# A Binder for an Actinomycetota STAS Domain, Change by Change

Our target is a STAS domain-containing protein from Actinomycetota, possibly one domain of a longer chain. STAS domains are best known from sulfate transporters and from regulators of bacterial sigma factors. Everything said here about structure or binding comes from computational prediction; nothing has been measured.

The target's sequence: MELIDHTAAAGTIRVDEQDGRTVVVLVGEVDAALRDEASATMARALISGDPVVVDTTHATFIDSSGIAFVLQLHLAAREAGIPVTLQDPHRVLRDVLEMIGMGDEFAAEPPLAVPEPA

The binder we start from, 94 residues: SGQGPGFRIFFFYNPDKGYYLFFIKDEDGRRFVFVFDADGNLLDARPSNSEATLDILEKYLLEFDGDYDEEELLPFIDAAIAAYEAKREELDNQ

In silico complex, binder last:
Amino acid sequence: MELIDHTAAAGTIRVDEQDGRTVVVLVGEVDAALRDEASATMARALISGDPVVVDTTHATFIDSSGIAFVLQLHLAAREAGIPVTLQDPHRVLRDVLEMIGMGDEFAAEPPLAVPEPA
Amino acid sequence: SGQGPGFRIFFFYNPDKGYYLFFIKDEDGRRFVFVFDADGNLLDARPSNSEATLDILEKYLLEFDGDYDEEELLPFIDAAIAAYEAKREELDNQ
């Protein structure tokens, strides 16, 4: 039976490096279809050693697999002494994190610093 | 009539070991985590805070992939709710 596979076309995880931070960008529908991208992202973030920002601005849905990825990244980063912050303006992560008792584990990422004059 | 929109349940599934990890937030805002093995045995049951959640994830969700059998899930949801009711009554009687 062919499963309806809207998820393979609808989401991605990418890594942007900016301002001495590793920005893990979750886009669209984040679920188990992205496991290979999640593993590659984890490795890049831990090798980089820079502070990590998880950015969900463009995520529309994150299921338990996507949440587990973020939690595993947090665990590995904690062990490595790498800070992890969260930019989650639509609360796609925050609602679940609060529900499972992790609401205080991720500091909110303040708005990115603008150039001092502007 | 204490059921409804304040009660939340979320779960993780570990297909390599068959663990179900259930997180429940009740209408009073209290949070709990329950872990079951593939045979339905309750392996862990405690209030969840960040430290407990991290410990549970390290013990039971080392590898994950979110694919689960929807028909097998319903008995585990029922078991998680029963475990929650028992744990909440225990705490309410302290």

Let's see how it sits. On the target, the site is mostly two stretches: the helix from S64 to Q72, and the segment from V96 to M102, with L75, R78 and E105 close by. On the binder, strand 1 lays F10 and F12 over the target's S64, I67, A68, L71, V96 and M99. F23 and K25 on strand 2 meet M99, and F23 also meets I100. R31 on strand 3 hydrogen-bonds to the backbone of E98. Helix 1 brings S50, T53, L54 and L57, while its E58 sits near the target's E79, two like charges. A loop then supplies L61, F64, D65 and G66, with D65 forming a salt bridge to the target's R35.

Each mutant is compared with the working design, the best so far. Try to guess each outcome before you hear it.

## F64->L with I24->V

F64, in the binder's loop, rests against the target's S65, A68 and F69. I24, on strand 2, only grazes M99.

Per the model, F64->L with I24->V probably impairs recognition of the target. The working design stays as it is. L64 now just brushes Q72, and V24 still grazes M99. Leucine is smaller and has no aromatic ring, which may be why the loop loses its grip, though the two changes came together.

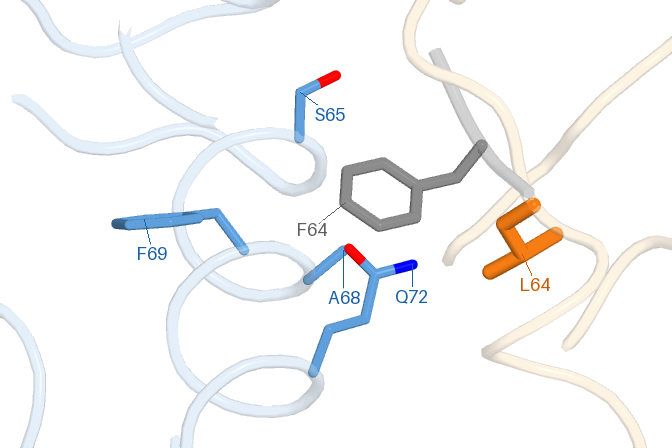
Close-up of F64->L, with the old side chain in gray, the new one in orange and the target's S65, A68, F69 and Q72 in blue. The close-ups each come from a single predicted structure, whose polar contacts are dashed; a bond that most other predictions lack is treated as absent in the text.

## F23->Q with T53->Y

F23 covers the target's M99 and I100. T53, on helix 1, uses its side chain to hydrogen-bond to the backbone of I100, and it also touches M102.

Computed outcome: F23->Q with T53->Y in the binder — strongly weakens binding to the target. We keep the working design. The model no longer settles on a dependable placement, so there are no new contacts to read. A polar glutamine on a greasy surface and a much bulkier residue at 53 are both plausible culprits.

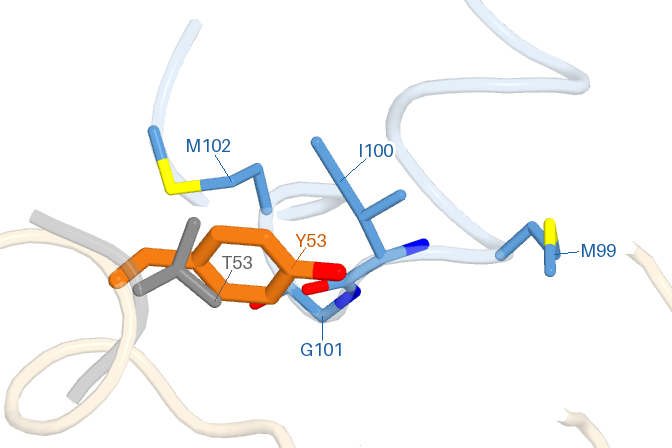
Close-up of T53->Y, the mutant laid onto the earlier design's pose, with the target's M99, I100, G101 and M102.

## F12->K with I24->V

F12, in the middle of strand 1, lies against the target's S64, I67, A68 and L71. I24->V is back, at the residue that grazes M99.

Relative to the working design, F12->K with I24->V greatly weakens the predicted association with the target. It is not carried forward. Again the placement is too uncertain to interpret. The likely problem is lysine's positive charge among mostly nonpolar neighbors, since valine at 24 is a far milder swap.

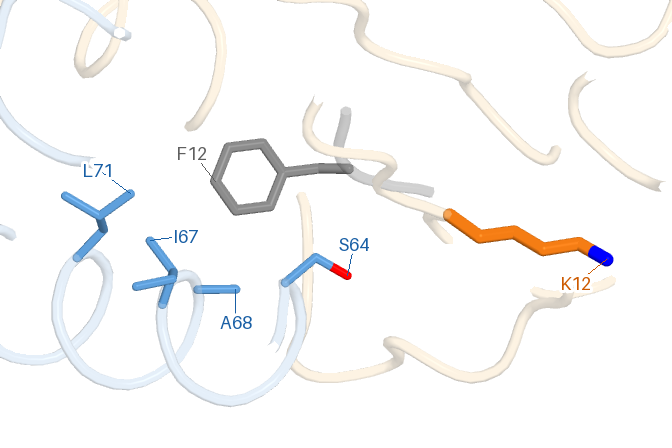
Close-up of F12->K, the mutant laid onto the earlier design's pose, with the target's S64, I67, A68 and L71.

## R8->A, I24->M, L54->F and F64->Y

R8 opens strand 1 against M99, which I24 grazes. L54, on helix 1, touches L75, R78 and M102. F64 covers S65, A68 and F69.

Per the model, this foursome probably impairs recognition of the target, and by a wide margin. The working design holds. Yet the new contacts look respectable. A8 still meets M99, F54 spreads over H74, L75, R78, M102 and E105, and Y64 touches R35, S65 and A68, with a backbone hydrogen bond to Q72. R31 and S48 gain hydrogen bonds to the backbones of M99 and I100. M24 has no steady contact, and D65 loses its backbone bond to S65. These contacts don't explain so large a drop.

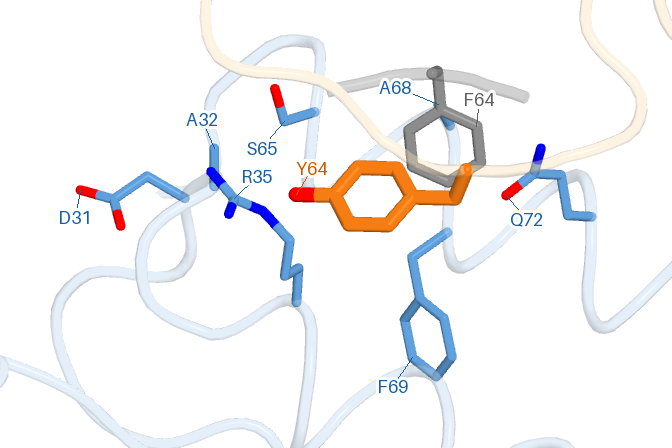
Close-up of F64->Y with the target's D31, A32, R35, S65, A68, F69 and Q72.

## I9->V, F10->W, I24->N and L54->E

F10 touches the target's S64, V96 and M99, while I9 and I24 graze M99. L54 again faces L75, R78 and M102.

Computed outcome: I9->V, F10->W, I24->N and L54->E in the binder — strongly weakens binding to the target. The working design is unchanged. There is no reliable pose to inspect. Glutamate at 54 puts a charge beside nonpolar L75 and M102, a likely contributor, but the set can't be pulled apart.

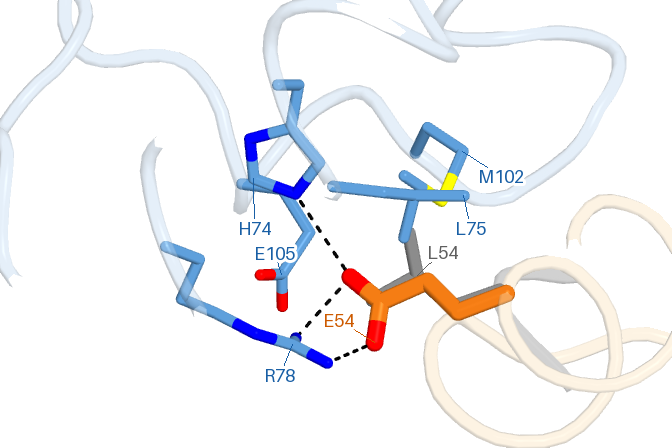
Close-up of L54->E with the target's H74, L75, R78, M102 and E105.

## F12->L with S48->D

F12 spans S64, I67, A68 and L71. S48, in the loop before helix 1, grazes I100.

Relative to the working design, F12->L with S48->D weakens the predicted association with the target. It is set aside. L12 keeps I67 and A68 but lets go of S64 and L71, and D48 finds no steady partner. F11 picks up S64, while S50 loses its backbone pairing with G101 and D65 its backbone bond to S65. Leucine is nonpolar but smaller than phenylalanine, so it probably covers less.

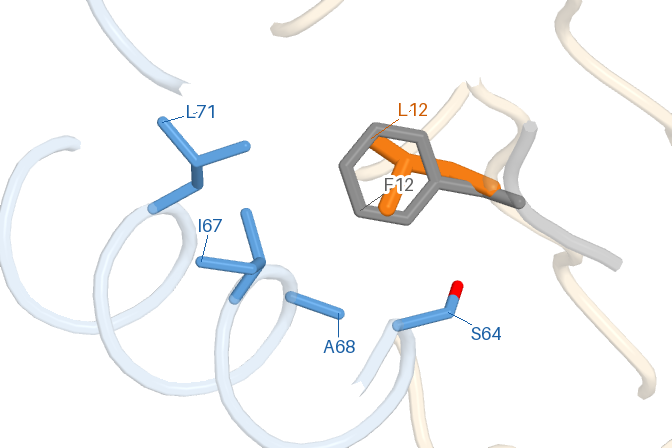
Close-up of F12->L with the target's S64, I67, A68 and L71.

## F11->P, F23->H, K25->G and L62->P

F23 covers M99 and I100, and K25 lies along M99. F11 grazes S64, and L62, in the loop after helix 1, grazes Q72.

Per the model, these four changes together probably impair recognition of the target. We stay with the working design. H23 keeps I100 but loses M99, and G25 has no side chain to offer. P11 still grazes S64, and P62 makes a backbone hydrogen bond to Q72. R31 and F10 gain contact with M99 and I100 respectively, and S48 bonds to the backbone of I100. Histidine, more polar than phenylalanine, may suit the greasy M99 less well.

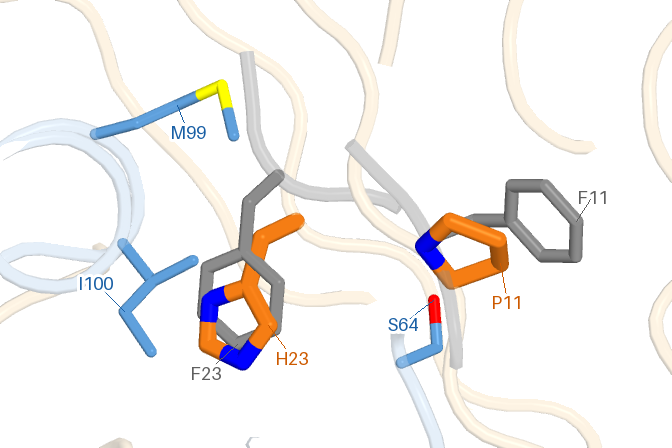
Close-up of F23->H and F11->P with the target's S64, M99 and I100.

## F12->N, R31->V, S50->K and F64->W

F12 and F64 hold their usual places on the target's helix, and R31 bonds to the backbone of E98. S50 pairs with G101, backbone to backbone, and hydrogen-bonds to E105.

Computed outcome: F12->N, R31->V, S50->K and F64->W in the binder — strongly weakens binding to the target. The working design survives. Yet there are gains: K50 forms a salt bridge with E105, E58 forms one with R78, and W64 reaches I13, L34, A38, S65 and F69. Against that, N12 keeps only A68, V31 trades its hydrogen bond for contact with M99, and the S50–G101 pairing is gone. Polar asparagine in a mostly nonpolar patch is a likely part of the cost.

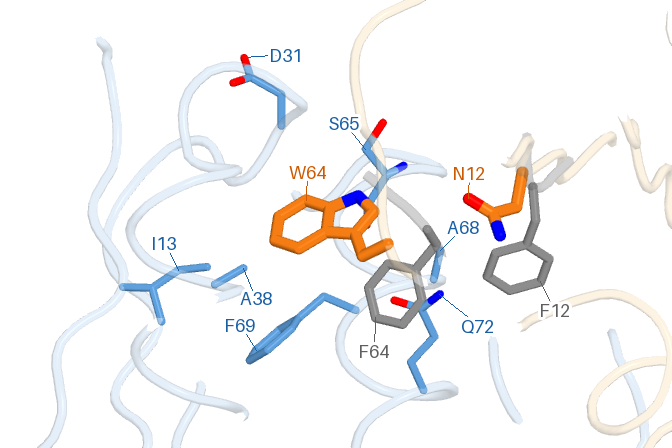
Close-up of F64->W and F12->N, the old binder laid onto the new pose, with the target's I13, D31, A38, S65, A68, F69 and Q72.

## S50->K, T53->W, L62->H and F64->Y

S50 bonds to G101 and E105, and T53 to the backbone of I100. L62 grazes Q72, and F64 covers S65, A68 and F69.

Relative to the working design, this combination greatly weakens the predicted association with the target. It goes no further. K50 has its salt bridge with E105 and keeps the G101 pairing, while W53 keeps its hydrogen bond and adds L71. H62 only grazes its neighbors, and Y64 now touches Q72 alone. The lost aromatic cover at 64 may matter, but the contacts don't account for the size of the fall.

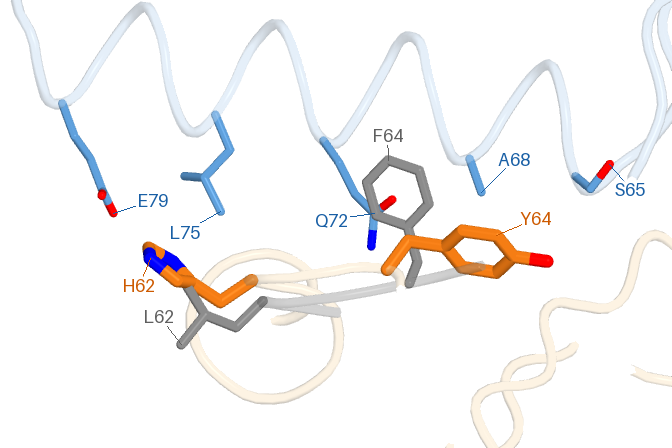
Close-up of F64->Y and L62->H, the old binder laid onto the new pose, with the target's S65, A68, Q72, L75 and E79.

## I9->F, R31->L, L61->N and G66->S

I9 grazes M99, and R31 bonds to the backbone of E98. L61 touches A68 and makes a backbone hydrogen bond to Q72. G66 makes one to S65.

Per the model, these changes probably impair recognition of the target, and severely. The working design remains. L31 only grazes E98, M99 and G101, N61 loses both its contacts, and F10 slips off M99. F9 still grazes M99, and S66 keeps a bond to S65. Leucine's side chain cannot hydrogen-bond as arginine's does, which likely accounts for some of the loss.

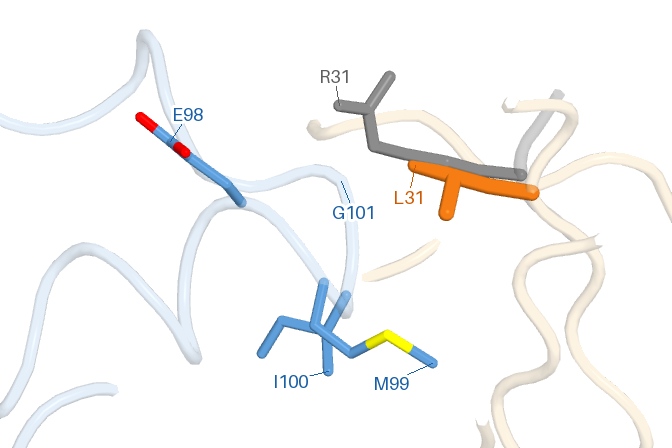
Close-up of R31->L with the target's E98, M99, I100 and G101.

## F12->T, L54->M, L61->F and L62->F

F12 and L54 sit in their greasy patches, L61 holds A68 and Q72, and L62 grazes Q72.

Computed outcome: F12->T, L54->M, L61->F and L62->F in the binder — strongly weakens binding to the target. Nothing is carried forward. T12 reaches only S64. M54 does well enough, touching H74, L75 and M102, and F62 gains Q72, but F61 merely grazes that residue. Threonine is small and partly polar, so it probably leaves the F12 patch poorly covered.

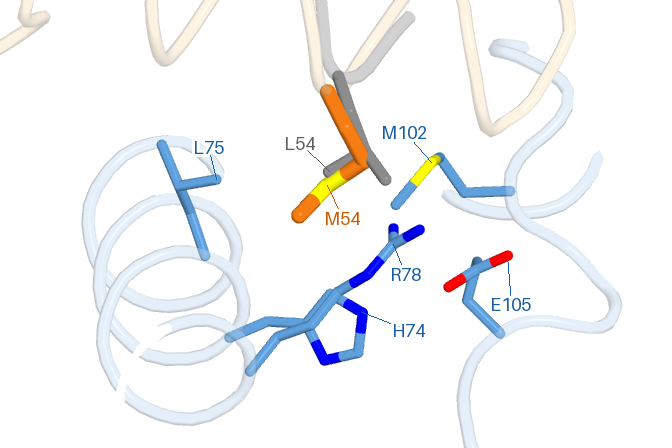
Close-up of L54->M with the target's H74, L75, R78, M102 and E105.

## I9->L, F10->K, F12->Y and G66->P

Here both strand 1 phenylalanines change, along with I9, which grazes M99, and G66, with its backbone bond to S65.

Relative to the working design, the four changes greatly weaken the predicted association with the target. We keep what we have. No trustworthy pose emerges. Lysine at 10 would bring a charge to nonpolar V96 and M99, a likely cause, though not one we can isolate.

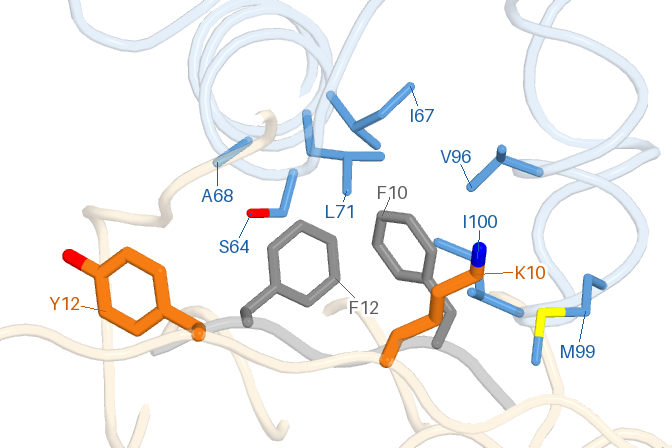
Close-up of F10->K and F12->Y, the mutant laid onto the earlier design's pose, with the target's S64, I67, A68, L71, V96, M99 and I100.

## R8->M, I9->M, R31->L and L62->H

R8 lies against M99 and I9 grazes it. R31 bonds to the backbone of E98, and L62 grazes Q72.

Per the model, this set probably impairs recognition of the target. The working design stands. M8, M9 and H62 keep much the same contacts as before. The visible difference is L31, which grazes M99, I100 and G101 without the hydrogen bond to E98, and that is the likeliest source of the loss.

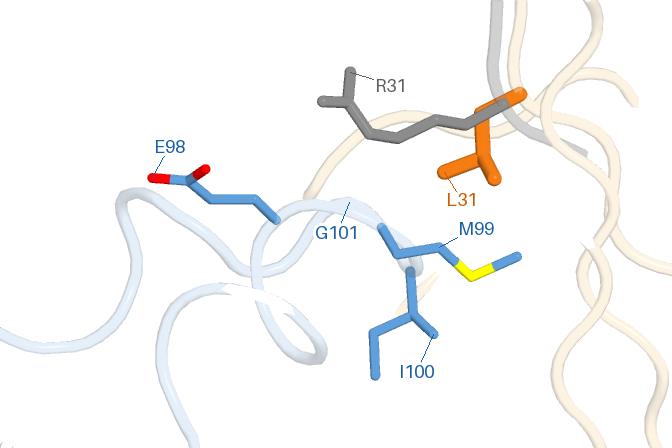
Close-up of R31->L with the target's E98, M99, I100 and G101.

## K25->R with L62->G

K25 lies along M99, and L62 grazes Q72.

Computed outcome: K25->R with L62->G in the binder — strengthens binding to the target. Both changes enter the working design. R25 touches M99 only lightly, but G62 makes a backbone hydrogen bond to Q72. Nearby, L61 now meets L71 and Q72, L57 meets M102, and E58 is no longer crowded by E79. With no side chain, glycine may let the loop sit closer, though arginine's share is unknown.

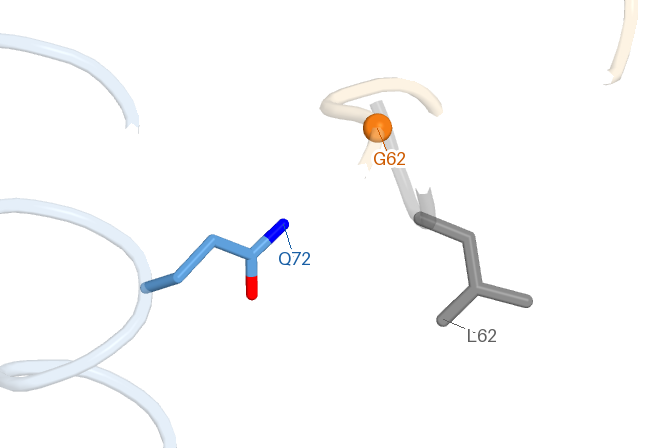
Close-up of L62->G with the target's Q72.

## P15->K, S48->A, E63->D and L74->M

P15 and L74 have no steady contact with the target. S48 grazes I100, and E63 grazes Q72.

Relative to the working design, these four changes strengthen the predicted association with the target. All four are kept. K15 and M74 still touch nothing steadily, A48 grazes I100 and G101, and D63 grazes R35 and Q72. T53 gains I100, while F23 lets go of M99. Shifts this small don't explain the gain.

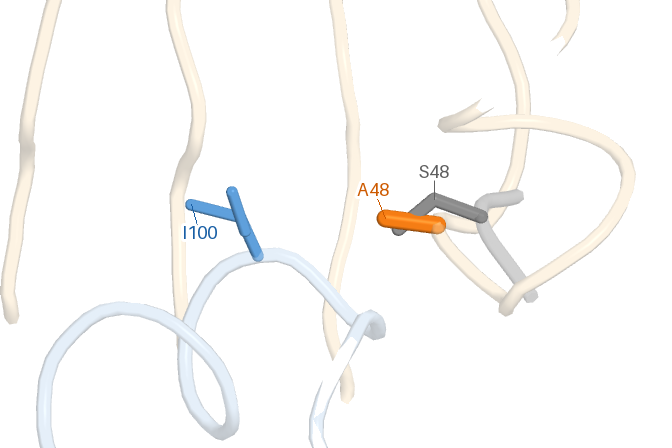
Close-up of S48->A with the target's I100.

## I9->Y with D26->A

I9 grazes M99, and D26, on strand 2, has no steady contact.

Per the model, I9->Y with D26->A probably impairs recognition of the target. The working design is untouched. Y9 still grazes M99, A26 touches nothing steadily, and L54 even gains R78. The contacts offer no explanation.

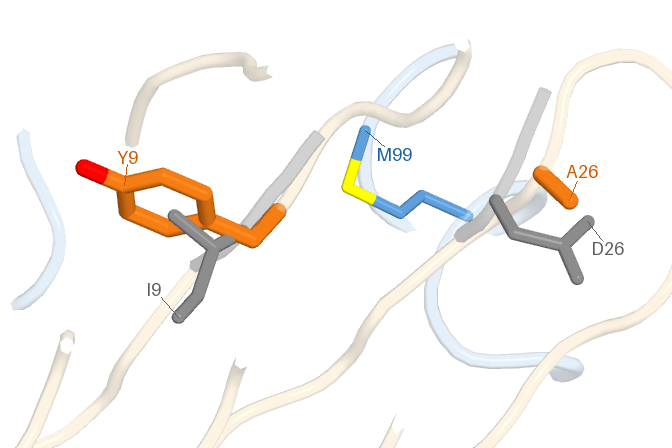
Close-up of I9->Y and D26->A with the target's M99.

## F10->I, F12->A, E58->N and D63->Y

In the working design F10 touches S64, I67, V96 and M99, and F12 touches I67, A68 and L71. E58 now has a salt bridge with R78, and D63 grazes R35 and Q72.

Computed outcome: F10->I, F12->A, E58->N and D63->Y in the binder — strongly weakens binding to the target. None of it is kept. I10 holds M99 and I100, A12 only grazes S64, and N58 loses R78. Y63 gains Q72, but G62 loses its backbone bond there. Alanine is far too small to replace phenylalanine's cover, and uncharged asparagine cannot form the salt bridge; both probably hurt.

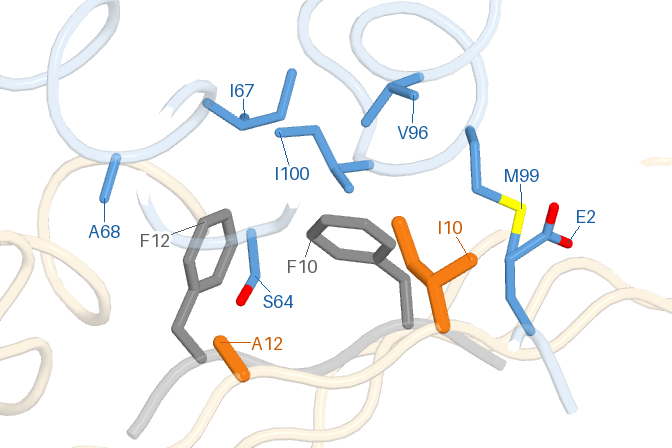
Close-up of F10->I and F12->A with the target's E2, S64, I67, A68, V96, M99 and I100.

## R8->E with A45->E

R8 lies against M99. A45, on strand 4, has no steady contact.

Relative to the working design, R8->E with A45->E does not noticeably alter the predicted association with the target. The working design is retained. E8 still lies against M99, E45 touches nothing steadily, and R31 loses M99. Since M99 is uncharged, the sign of the charge at 8 may matter little.

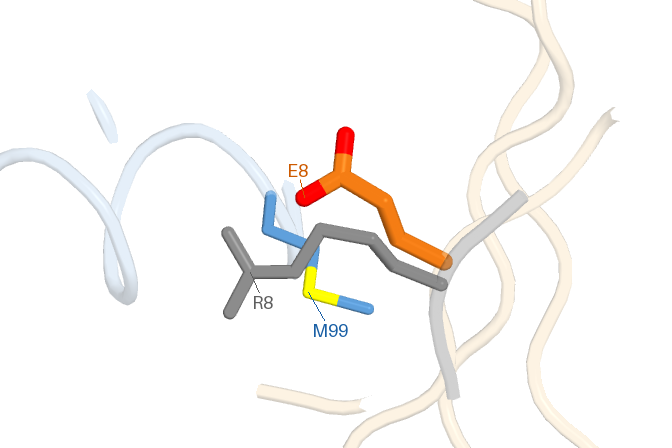
Close-up of R8->E with the target's M99.

## I9->Y with F64->A

I9->Y returns, now beside a change at F64, which in the working design nestles among D31, A32, L34, R35, A38, S65, G66 and F69.

Per the model, I9->Y with F64->A probably impairs recognition of the target. The working design is kept. A64 only grazes A68 and Q72, and L61 loses its backbone bond to Q72. Losing the large ring is a likely cause, but I9->Y also appeared in an earlier losing pair, so the blame may be shared.

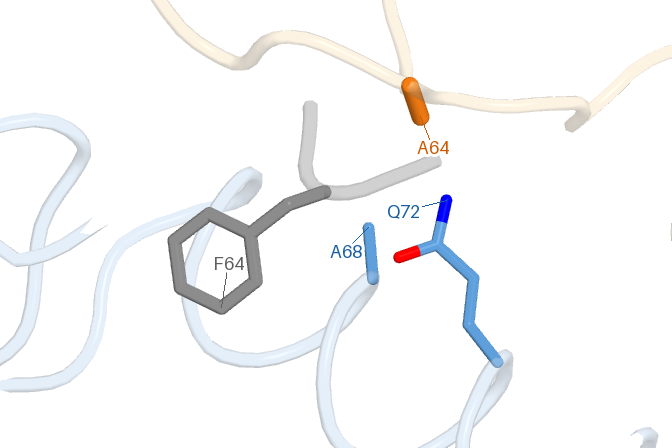
Close-up of F64->A, the old binder laid onto the new pose, with the target's A68 and Q72.

## The design we end with

The overall best is the starting design plus K25->R, L62->G, P15->K, S48->A, E63->D and L74->M. It is predicted to bind better than the start, with a confidently modelled interface.

Its sequence: SGQGPGFRIFFFYNKDKGYYLFFIRDEDGRRFVFVFDADGNLLDARPANSEATLDILEKYLGDFDGDYDEEELMPFIDAAIAAYEAKREELDNQ

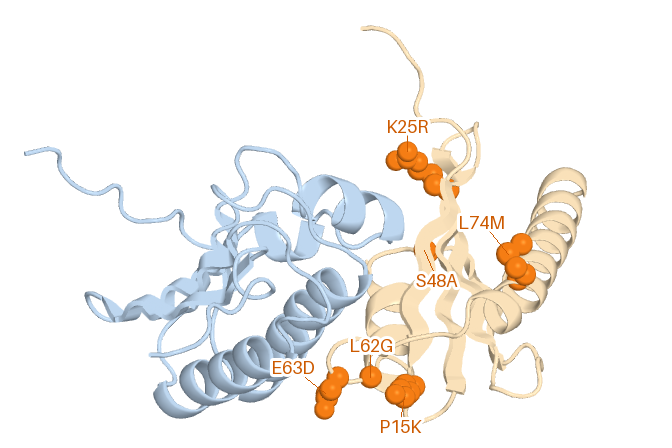
The whole final complex, with the target in pale blue, the binder in pale orange and the side chains that differ from the start as orange spheres.

## What this target wants from a binder

These lessons are what the predictions favor, and nearly all come from changes made in groups.

Strand 1 carries much of the interface. The predictions favor phenylalanine at 12, over the target's I67, A68 and L71: lysine, leucine, asparagine, threonine, tyrosine and alanine all appear in losing sets. Position 10, near V96 and M99, also favors phenylalanine over tryptophan, lysine or isoleucine. Avoid charge in this patch, and avoid small side chains at 12.

Position 64 favors phenylalanine too. Leucine, tyrosine, tryptophan and alanine all sit in losing sets, even when tryptophan or tyrosine makes plenty of contacts. F23 looks worth keeping over glutamine or histidine.

Around the target's E98 to M102, hydrogen bonding joins greasy contact. Keep T53, which bonds to the backbone of I100, and S50, which bonds to G101 and E105; lysine at 50 gains a salt bridge, yet both sets containing it fall far. Arginine at 31 fares better than leucine or valine. Leucine at 54 suits its mostly nonpolar surroundings, and E58 can pair with the target's R78.

In the loop, glycine at 62 belongs to a winning pair, whereas proline, histidine and phenylalanine there appear only in losing sets. Position 8 looks tolerant, since reversing its charge changes little.

The broad lesson is to cover the greasy helix with large aromatic side chains, keep the hydrogen bonds at its edge, and not trust a new contact, even a salt bridge, to pay for a lost one.